# Mutating a minibinder against flagellar protein FliT

The target was the flagellar protein FliT from Burkholderiaceae.

Target sequence: MNLKAEYFARYEALAAVSGRMLSAARGADWSALPELQDEFLRLVHGLKEADPGVALDESDLGRKLGLIRRILADDAAIRDLASPEVARLSALFEARRSTKVLTDLYRARG

Starting binder: MPIERIFASRVVLVFALLDDDGEEAEELLEEVLESAGKDPEYAEFLAEAIDRFYPDGDPSLSRVKSAIREFLES

Predicted starting complex, target first:
């Protein structure tokens, strides 16, 4: 089992979920976003705690940065598309209490 | 509750993954702020999220937080 490969597989999974969120926004499939957001949050939390098992070399750090840049670019595109849908999105996220509960539990542990 | 707070929280958690918030983190923040039209309200949501999730600080967010604060004071 290669811990570095698993570490980067988690980054690829995070980037893939980010891309699925952007695809949903482009298709106006707003009801898909709360579940994708929950998956995104689970992945990013796990990555913050992850250990690649070895020191990352310069090529690895560049790969990590490139994946993070892609995620942030997707976020910007999603926000731009979401701007006229604020009320609908707020209602969809309110109906999905699990995201708030997870965030609150994360904070309660601190 | 503005949906932007939810999105700002997500962005902050992604920035925390950098581990070292050097020159690359500041460049990425500039791109994020430009993509939001340099909206000071969005920048405030980012700063709020950093303080909420990392009240004692996080090495990955030190320069990012300073850059946000400078933007808001300009």
């Amino acid at each position: 089992m290669n811990l570095k490969a698993e570490y980067f597989a988690r980054y690829e999974a995070l980037a893939a979920v980010s891309g699925r969120m952007l695809s949903a926004a482009r298709g106006a499939d707003w009801s898909a976003l709360p579940e994708l957001q929950d998956e995104f949050l689970r992945l990013v939390h796990g990555l913050k705690e992850a250990d690649p098992g070895v020191a990352l070399d310069e090529s690895d750090l560049g790969r990590k940065l490139g994946l993070i840049r892609r995620i942030l670019a997707d976020d910007a595109a999603i926000r731009d598309l979401a701007s006229p849908e604020v009320a609908r999105l707020s209602a969809l996220f309110e109906a999905r209490r699990s995201t708030k509960v997870l965030t609150d539990l994360y904070r309660a542990r601190g | 509750m503005p949906i932007e707070r939810i999105f700002a929280s997500r962005v902050v958690l992604v920035f925390a993954l950098l581990d070292d918030d050097g020159e690359e983190a500041e460049e990425l923040l500039e791109e994020v702020l430009e993509s939001a039209g340099k909206d000071p309200e969005y920048a405030e949501f980012l700063a709020e999220a950093i303080d909420r999730f990392y009240p004692d600080g996080d090495p990955s967010l030190s320069r990012v937080k300073s850059a946000i604060r400078e933007f808001l004071e300009s």

None of these binders was made or tested in a lab; all structures and binding outcomes are computed predictions.

## 1. Phe53→Ala

When we introduced Phe53→Ala, what we saw was steady predicted binding. Neither side chain at this helix 3 position made lasting contact with FliT, so the ring apparently added little to the interface. The starting design remained the baseline.

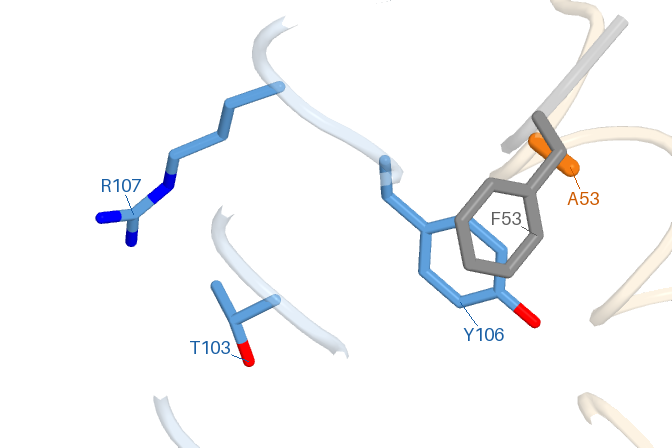
Phe53→Ala with FliT Thr103, Tyr106 and Arg107, showing the old side chain in gray, the new one in orange and target residues in blue. In every panel, a dashed line is a polar contact in that particular model; the text follows the consensus of the predictions, so the two can differ.

## 2. Ala16→Asp + Ser35→Gln

The way I read it, Ala16→Asp + Ser35→Gln was a loss for predicted binding. In helix 1, Asp16 traded alanine's backbone hydrogen bond to FliT Lys48 for a salt bridge, while binder Asp58 lost its own bridge to that lysine. The new charge may simply have displaced an existing partner. In helix 2, Gln35 kept serine's hydrogen bond to FliT Arg79, but binder Val32 came off FliT Leu72. Neither mutation could be blamed alone, and both were dropped.

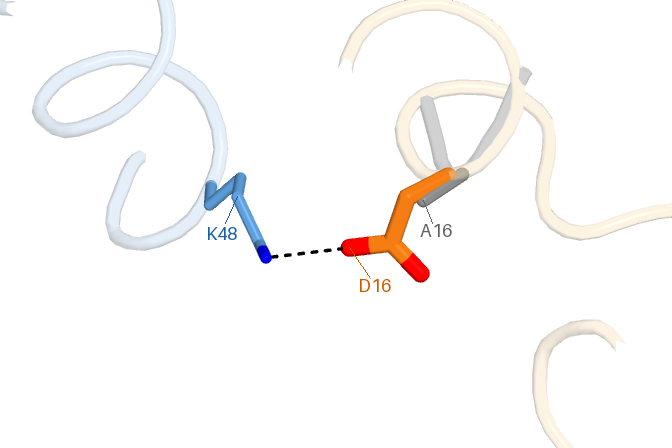
Ala16→Asp with FliT Lys48.

## 3. Arg10→Thr + Phe53→Tyr

In the Arg10→Thr + Phe53→Tyr variant, the modelled interaction with the target was preserved. In helix 1, Thr10 still hydrogen-bonded to FliT Gln37 and touched Phe40, but lacked arginine's packing against FliT Met21 and salt bridge to Asp75. Binder Tyr53 reached FliT Leu41, and binder Leu13 picked up FliT Phe40 and Leu41, perhaps compensating. The baseline stayed.

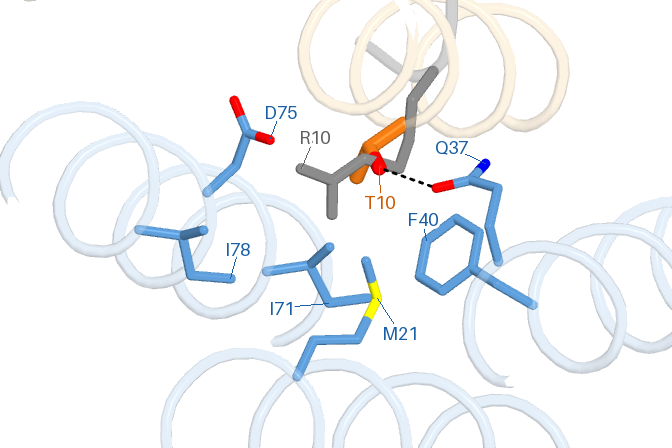
Arg10→Thr with FliT Met21, Gln37, Phe40 and Asp75.

## 4. Leu28→Lys

Introducing Leu28→Lys gave much looser predicted binding. This helix 2 leucine had nestled against FliT Leu65, Arg69 and Leu72. Lysine kept only the Leu72 packing and brought a positive charge near Arg69. The binder shifted, and its Glu31 lost a salt bridge to that arginine. Repulsion and lost hydrophobic contact probably both contributed.

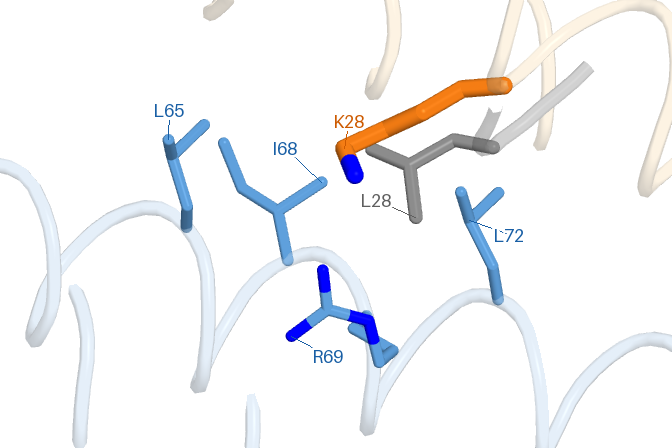
Leu28→Lys with FliT Leu65, Ile68, Arg69 and Leu72.

## 5. Tyr54→Phe

As I saw it, Tyr54→Phe was a non-event for predicted binding. The loop tyrosine had only grazed FliT Lys48, and phenylalanine made no persistent contact. Binder Ala16 also stopped packing against that lysine, at no evident cost. The baseline was unchanged.

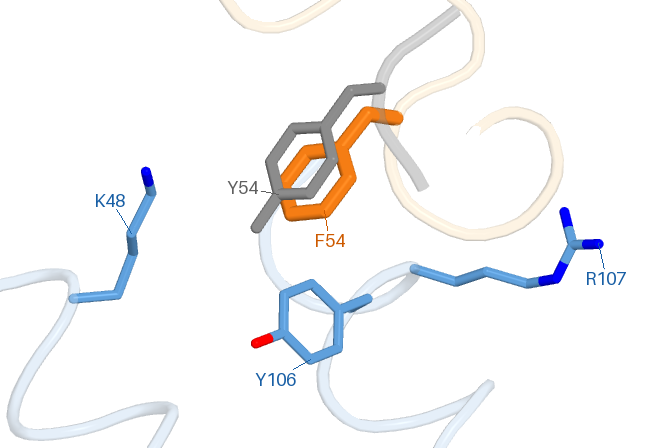
Tyr54→Phe with FliT Lys48, Tyr106 and Arg107.

## 6. Ser9→Glu + Ser35→Ala

In the Ser9→Glu + Ser35→Ala variant, the computed interaction was strengthened, and this became the baseline. Position 9 in helix 1 had no lasting target contact before or after. Ala35 gave up the hydrogen bond to FliT Arg79 and merely brushed FliT Ala76, Arg79 and Asp80, while binder Val11 gained packing against FliT Asp75.

These contacts did not clearly explain the gain. Glutamate and alanine both favor helices more than serine does, so either might have steadied the fold.

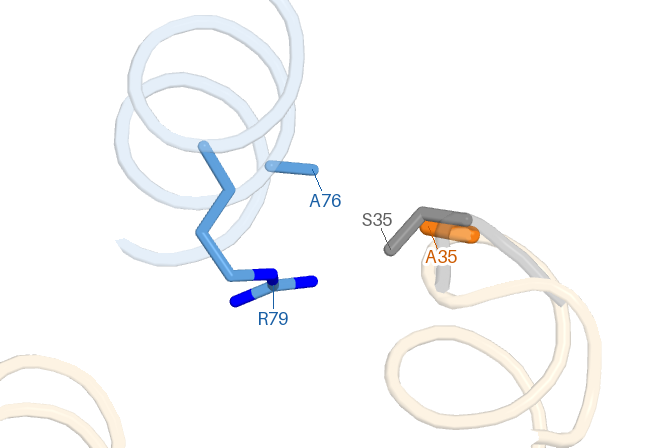
Ser35→Ala with FliT Ala76 and Arg79.

## 7. Ile3→Lys

With Ile3→Lys, what we saw was far looser predicted binding. At the start of helix 1, Ile3 had rested against FliT Val86, Leu89 and Phe93, with a backbone hydrogen bond to FliT Ser90. Lysine lay against FliT Trp30 instead, and the binder moved, separating its Ile6 from FliT Phe93 and its Phe15 from FliT Leu72. A charged tip was probably a poor match for the greasy patch that isoleucine had covered.

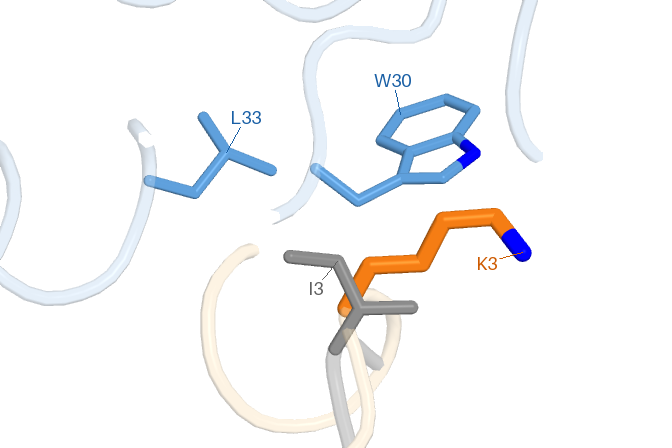
Ile3→Lys with FliT Trp30 and Leu33, the old binder superimposed on the new pose.

## 8. Leu13→Phe

To my eye, Leu13→Phe was a gain for predicted binding. Leucine at this helix 1 position had packed only against FliT Val44. Phenylalanine kept that contact and added FliT Leu41 and His45, so the broader ring likely covered surface that leucine had left open. It joined Glu9 and Ala35 in the baseline.

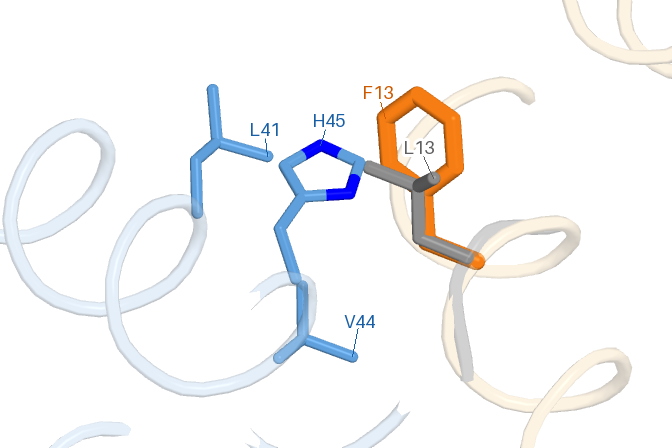
Leu13→Phe with FliT Leu41, Val44 and His45.

## 9. Leu28→Ala

In the Leu28→Ala variant, the modelled interaction was greatly weakened. Alanine lost FliT Leu65 and Arg69 and scarcely reached Leu72, which also lost contact with binder Phe15 and Val32. A new salt bridge from binder Glu27 to FliT Arg69 did not make up the difference. Together with the lysine result, this suggested that position 28 needed hydrophobic bulk.

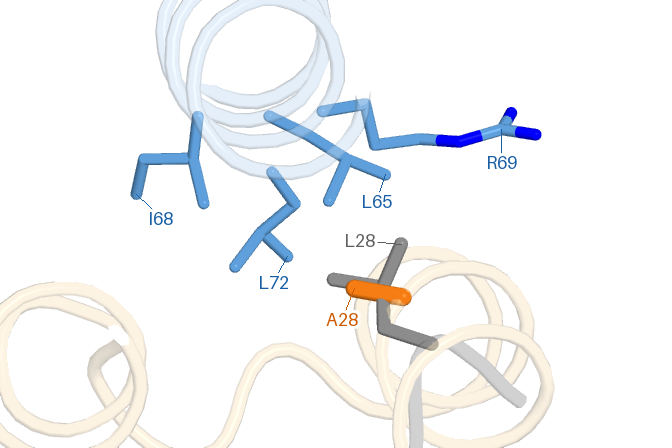
Leu28→Ala with FliT Leu65, Ile68, Arg69 and Leu72.

## 10. Glu4→Val + Ala16→Ser

When we introduced Glu4→Val + Ala16→Ser, predicted binding loosened sharply. In helix 1, Val4 lost glutamate's faint contact with FliT Val86, while Ser16 touched FliT Lys48 without alanine's backbone hydrogen bond. The binder repositioned, its Ile3 leaving FliT Val86, Leu89 and Phe93 for Trp30. Leaving that patch may explain the drop, though which mutation triggered it was unclear.

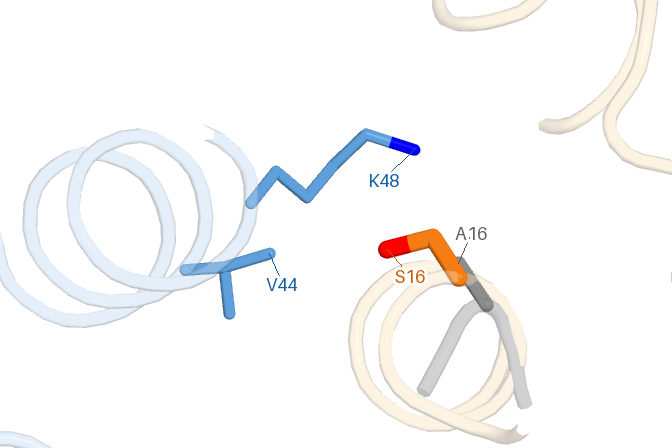
Ala16→Ser with FliT Val44 and Lys48, the old binder overlaid on the new pose.

## 11. Phe7→Ser

The way I read it, Phe7→Ser was a heavy loss for predicted binding. The helix 1 ring had lain against FliT Ile78, Arg79 and Ala82. Serine kept touching Arg79 and hydrogen-bonded to it and to FliT Asp75, but the pose changed and binder Ile3 again left its hydrophobic patch. The new polar bonds were apparently no substitute for the ring's nonpolar surface.

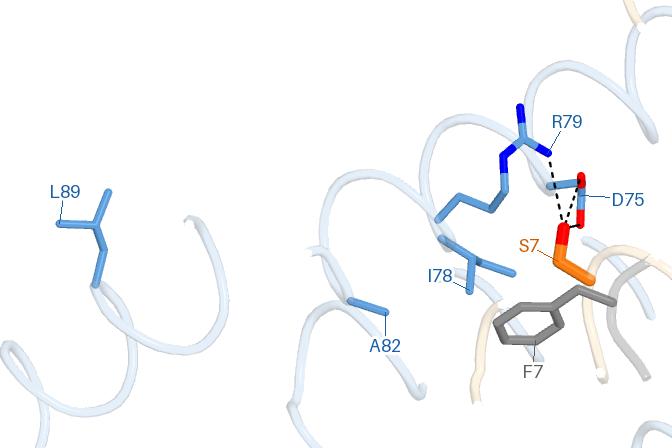
Phe7→Ser with FliT Asp75, Ile78, Arg79 and Ala82.

## 12. Glu9→Asp + Phe13→Trp

In the Glu9→Asp + Phe13→Trp variant, the computed interaction was much weakened. Position 9 went from brushing FliT Arg97 to brushing FliT Leu41. Trp13 kept FliT Val44 and His45 but exchanged Leu41 for Lys48, and binder Arg10 lost its hydrogen bond to FliT Gln37. Tryptophan may have been too bulky, or aspartate may have destabilized helix 1; this design could not separate the two.

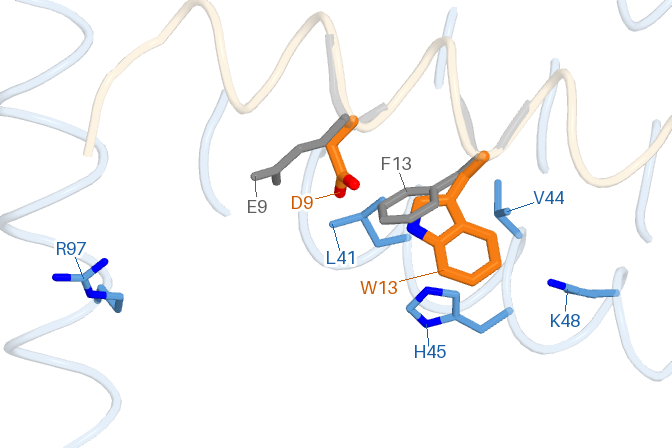
Glu9→Asp + Phe13→Trp with FliT Leu41, Val44, His45, Lys48 and Arg97.

## 13. Pro40→Lys + Tyr42→Phe

Introducing Pro40→Lys + Tyr42→Phe left predicted binding steady. In helix 3, neither residue at position 40 engaged the target, and Phe42 leaned on FliT Arg79 just as tyrosine had. The hydroxyl therefore looked dispensable. Neither mutation was carried forward.

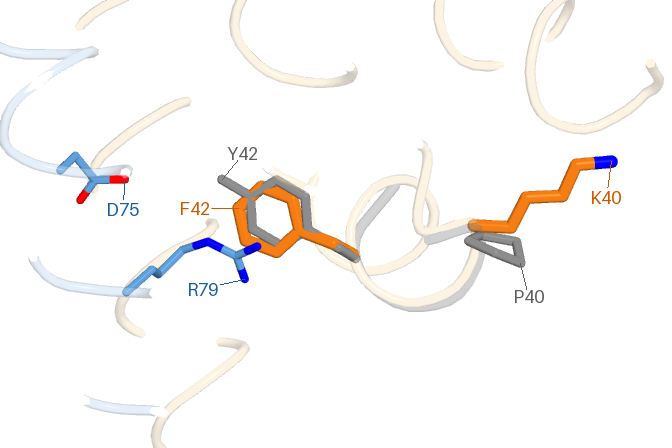
Pro40→Lys + Tyr42→Phe with FliT Asp75 and Arg79.

## 14. Arg52→Glu

As I saw it, Arg52→Glu was a large loss for predicted binding. The helix 3 arginine had no stable target contact, and glutamate only skimmed FliT Arg107, so the contacts did not explain the result. Reversing a charge might have unsettled an already acidic binder.

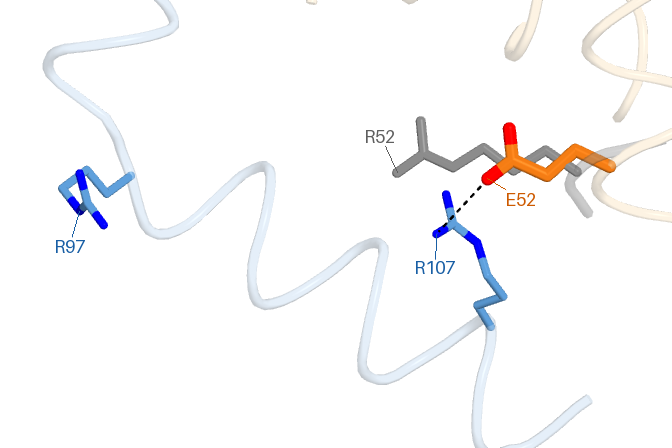
Arg52→Glu with FliT Arg97 and Arg107.

## 15. Met1→Pro + Ile3→Pro

In the Met1→Pro + Ile3→Pro variant, the modelled interaction was severely weakened. The N-terminal methionine had lightly touched FliT Ser90, Glu94 and Arg97, while Ile3 had covered the patch around FliT Leu89. Neither proline held on to the target. The binder shifted, and its Arg10 lost the hydrogen bond to FliT Gln37. Given Ile3→Lys, I suspected mainly the missing isoleucine.

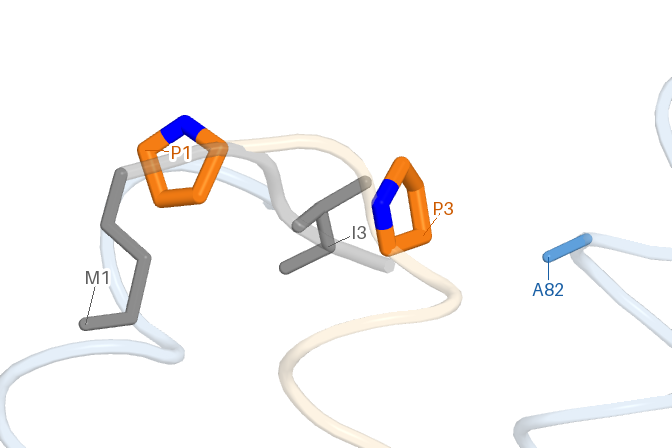
Met1→Pro + Ile3→Pro with FliT Ala82, the old binder superimposed on the new pose.

## 16. Val14→Asp

With Val14→Asp, what we saw was looser predicted binding. This helix 1 valine had sat against FliT Phe40, Ile71 and Leu72. Aspartate kept only Leu72 of these and pressed against the like-charged FliT Asp75. The binder moved, pulling its Ile3 off FliT Val86 and Phe93. A carboxylate was probably unwelcome in a nonpolar site beside another acid.

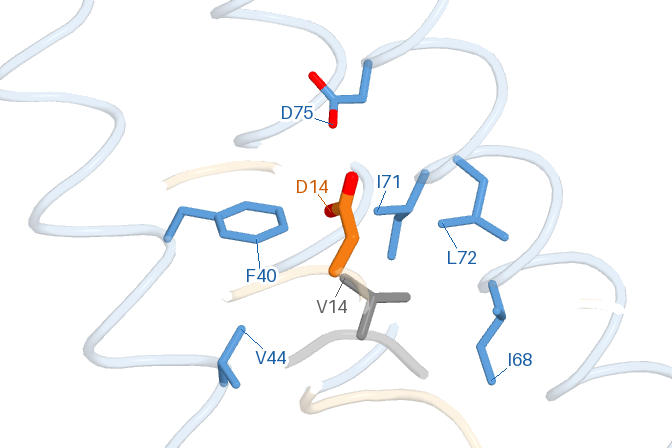
Val14→Asp with FliT Phe40, Ile71, Leu72 and Asp75.

## 17. Met1→Pro + Ser60→Val

To my eye, Met1→Pro + Ser60→Val made no real difference to predicted binding. Pro1 lost methionine's glancing contacts, and Val60 in helix 4 lost serine's light touch on FliT Lys48. That Pro1 was tolerated here pointed further toward Pro3 as the problem in design 15. The baseline stood.

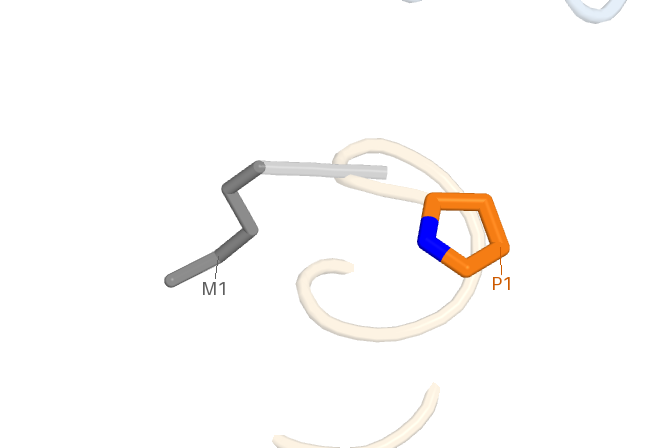
Met1→Pro, the old binder overlaid on the new pose, with no FliT residue near enough to draw.

## The best design and what FliT wants

The best design carried Ser9→Glu + Leu13→Phe + Ser35→Ala. It was predicted to bind far better than the start, with a confidently modelled interface.

Final binder: MPIERIFAERVVFVFALLDDDGEEAEELLEEVLEAAGKDPEYAEFLAEAIDRFYPDGDPSLSRVKSAIREFLES

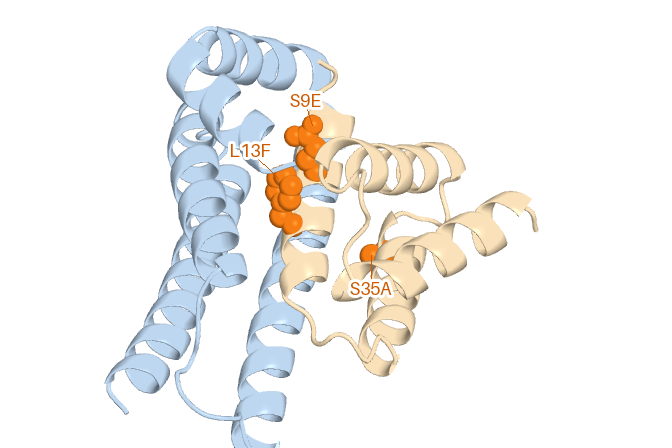
The final complex, with FliT in pale blue, the binder in pale orange and side chains that differ from the start as orange spheres.

The predictions favored a hydrophobic face on binder helix 1: branched Ile3 against FliT Val86, Leu89 and Phe93; aromatic Phe7 against FliT Ile78, Arg79 and Ala82; and nonpolar Val14 against FliT Phe40, Ile71 and Leu72. At position 13 they preferred phenylalanine to leucine, spanning FliT Leu41, Val44 and His45. In helix 2 they favored the bulk of Leu28 against FliT Leu65, Arg69 and Leu72.

Around that core, binder Asp19, Glu31 and Asp58 paired with FliT Lys64, Arg69 and Lys48, respectively, and binder Leu17 packed near FliT Tyr11 and Leu47, though none of these positions was varied. Glu9 and Ala35 were favored as a pair, while positions 42, 53 and 54 tolerated the substitutions tried.

The predictions argued against lysine at positions 3 or 28, aspartate at 14, shrinking Phe7 or Leu28, and reversing the charge of Arg52. Pro3, Trp13 and replacements for Ala16 also looked risky, but appeared only alongside other mutations. Overall, they favored keeping hydrophobic packing intact over trading it for new hydrogen bonds or salt bridges.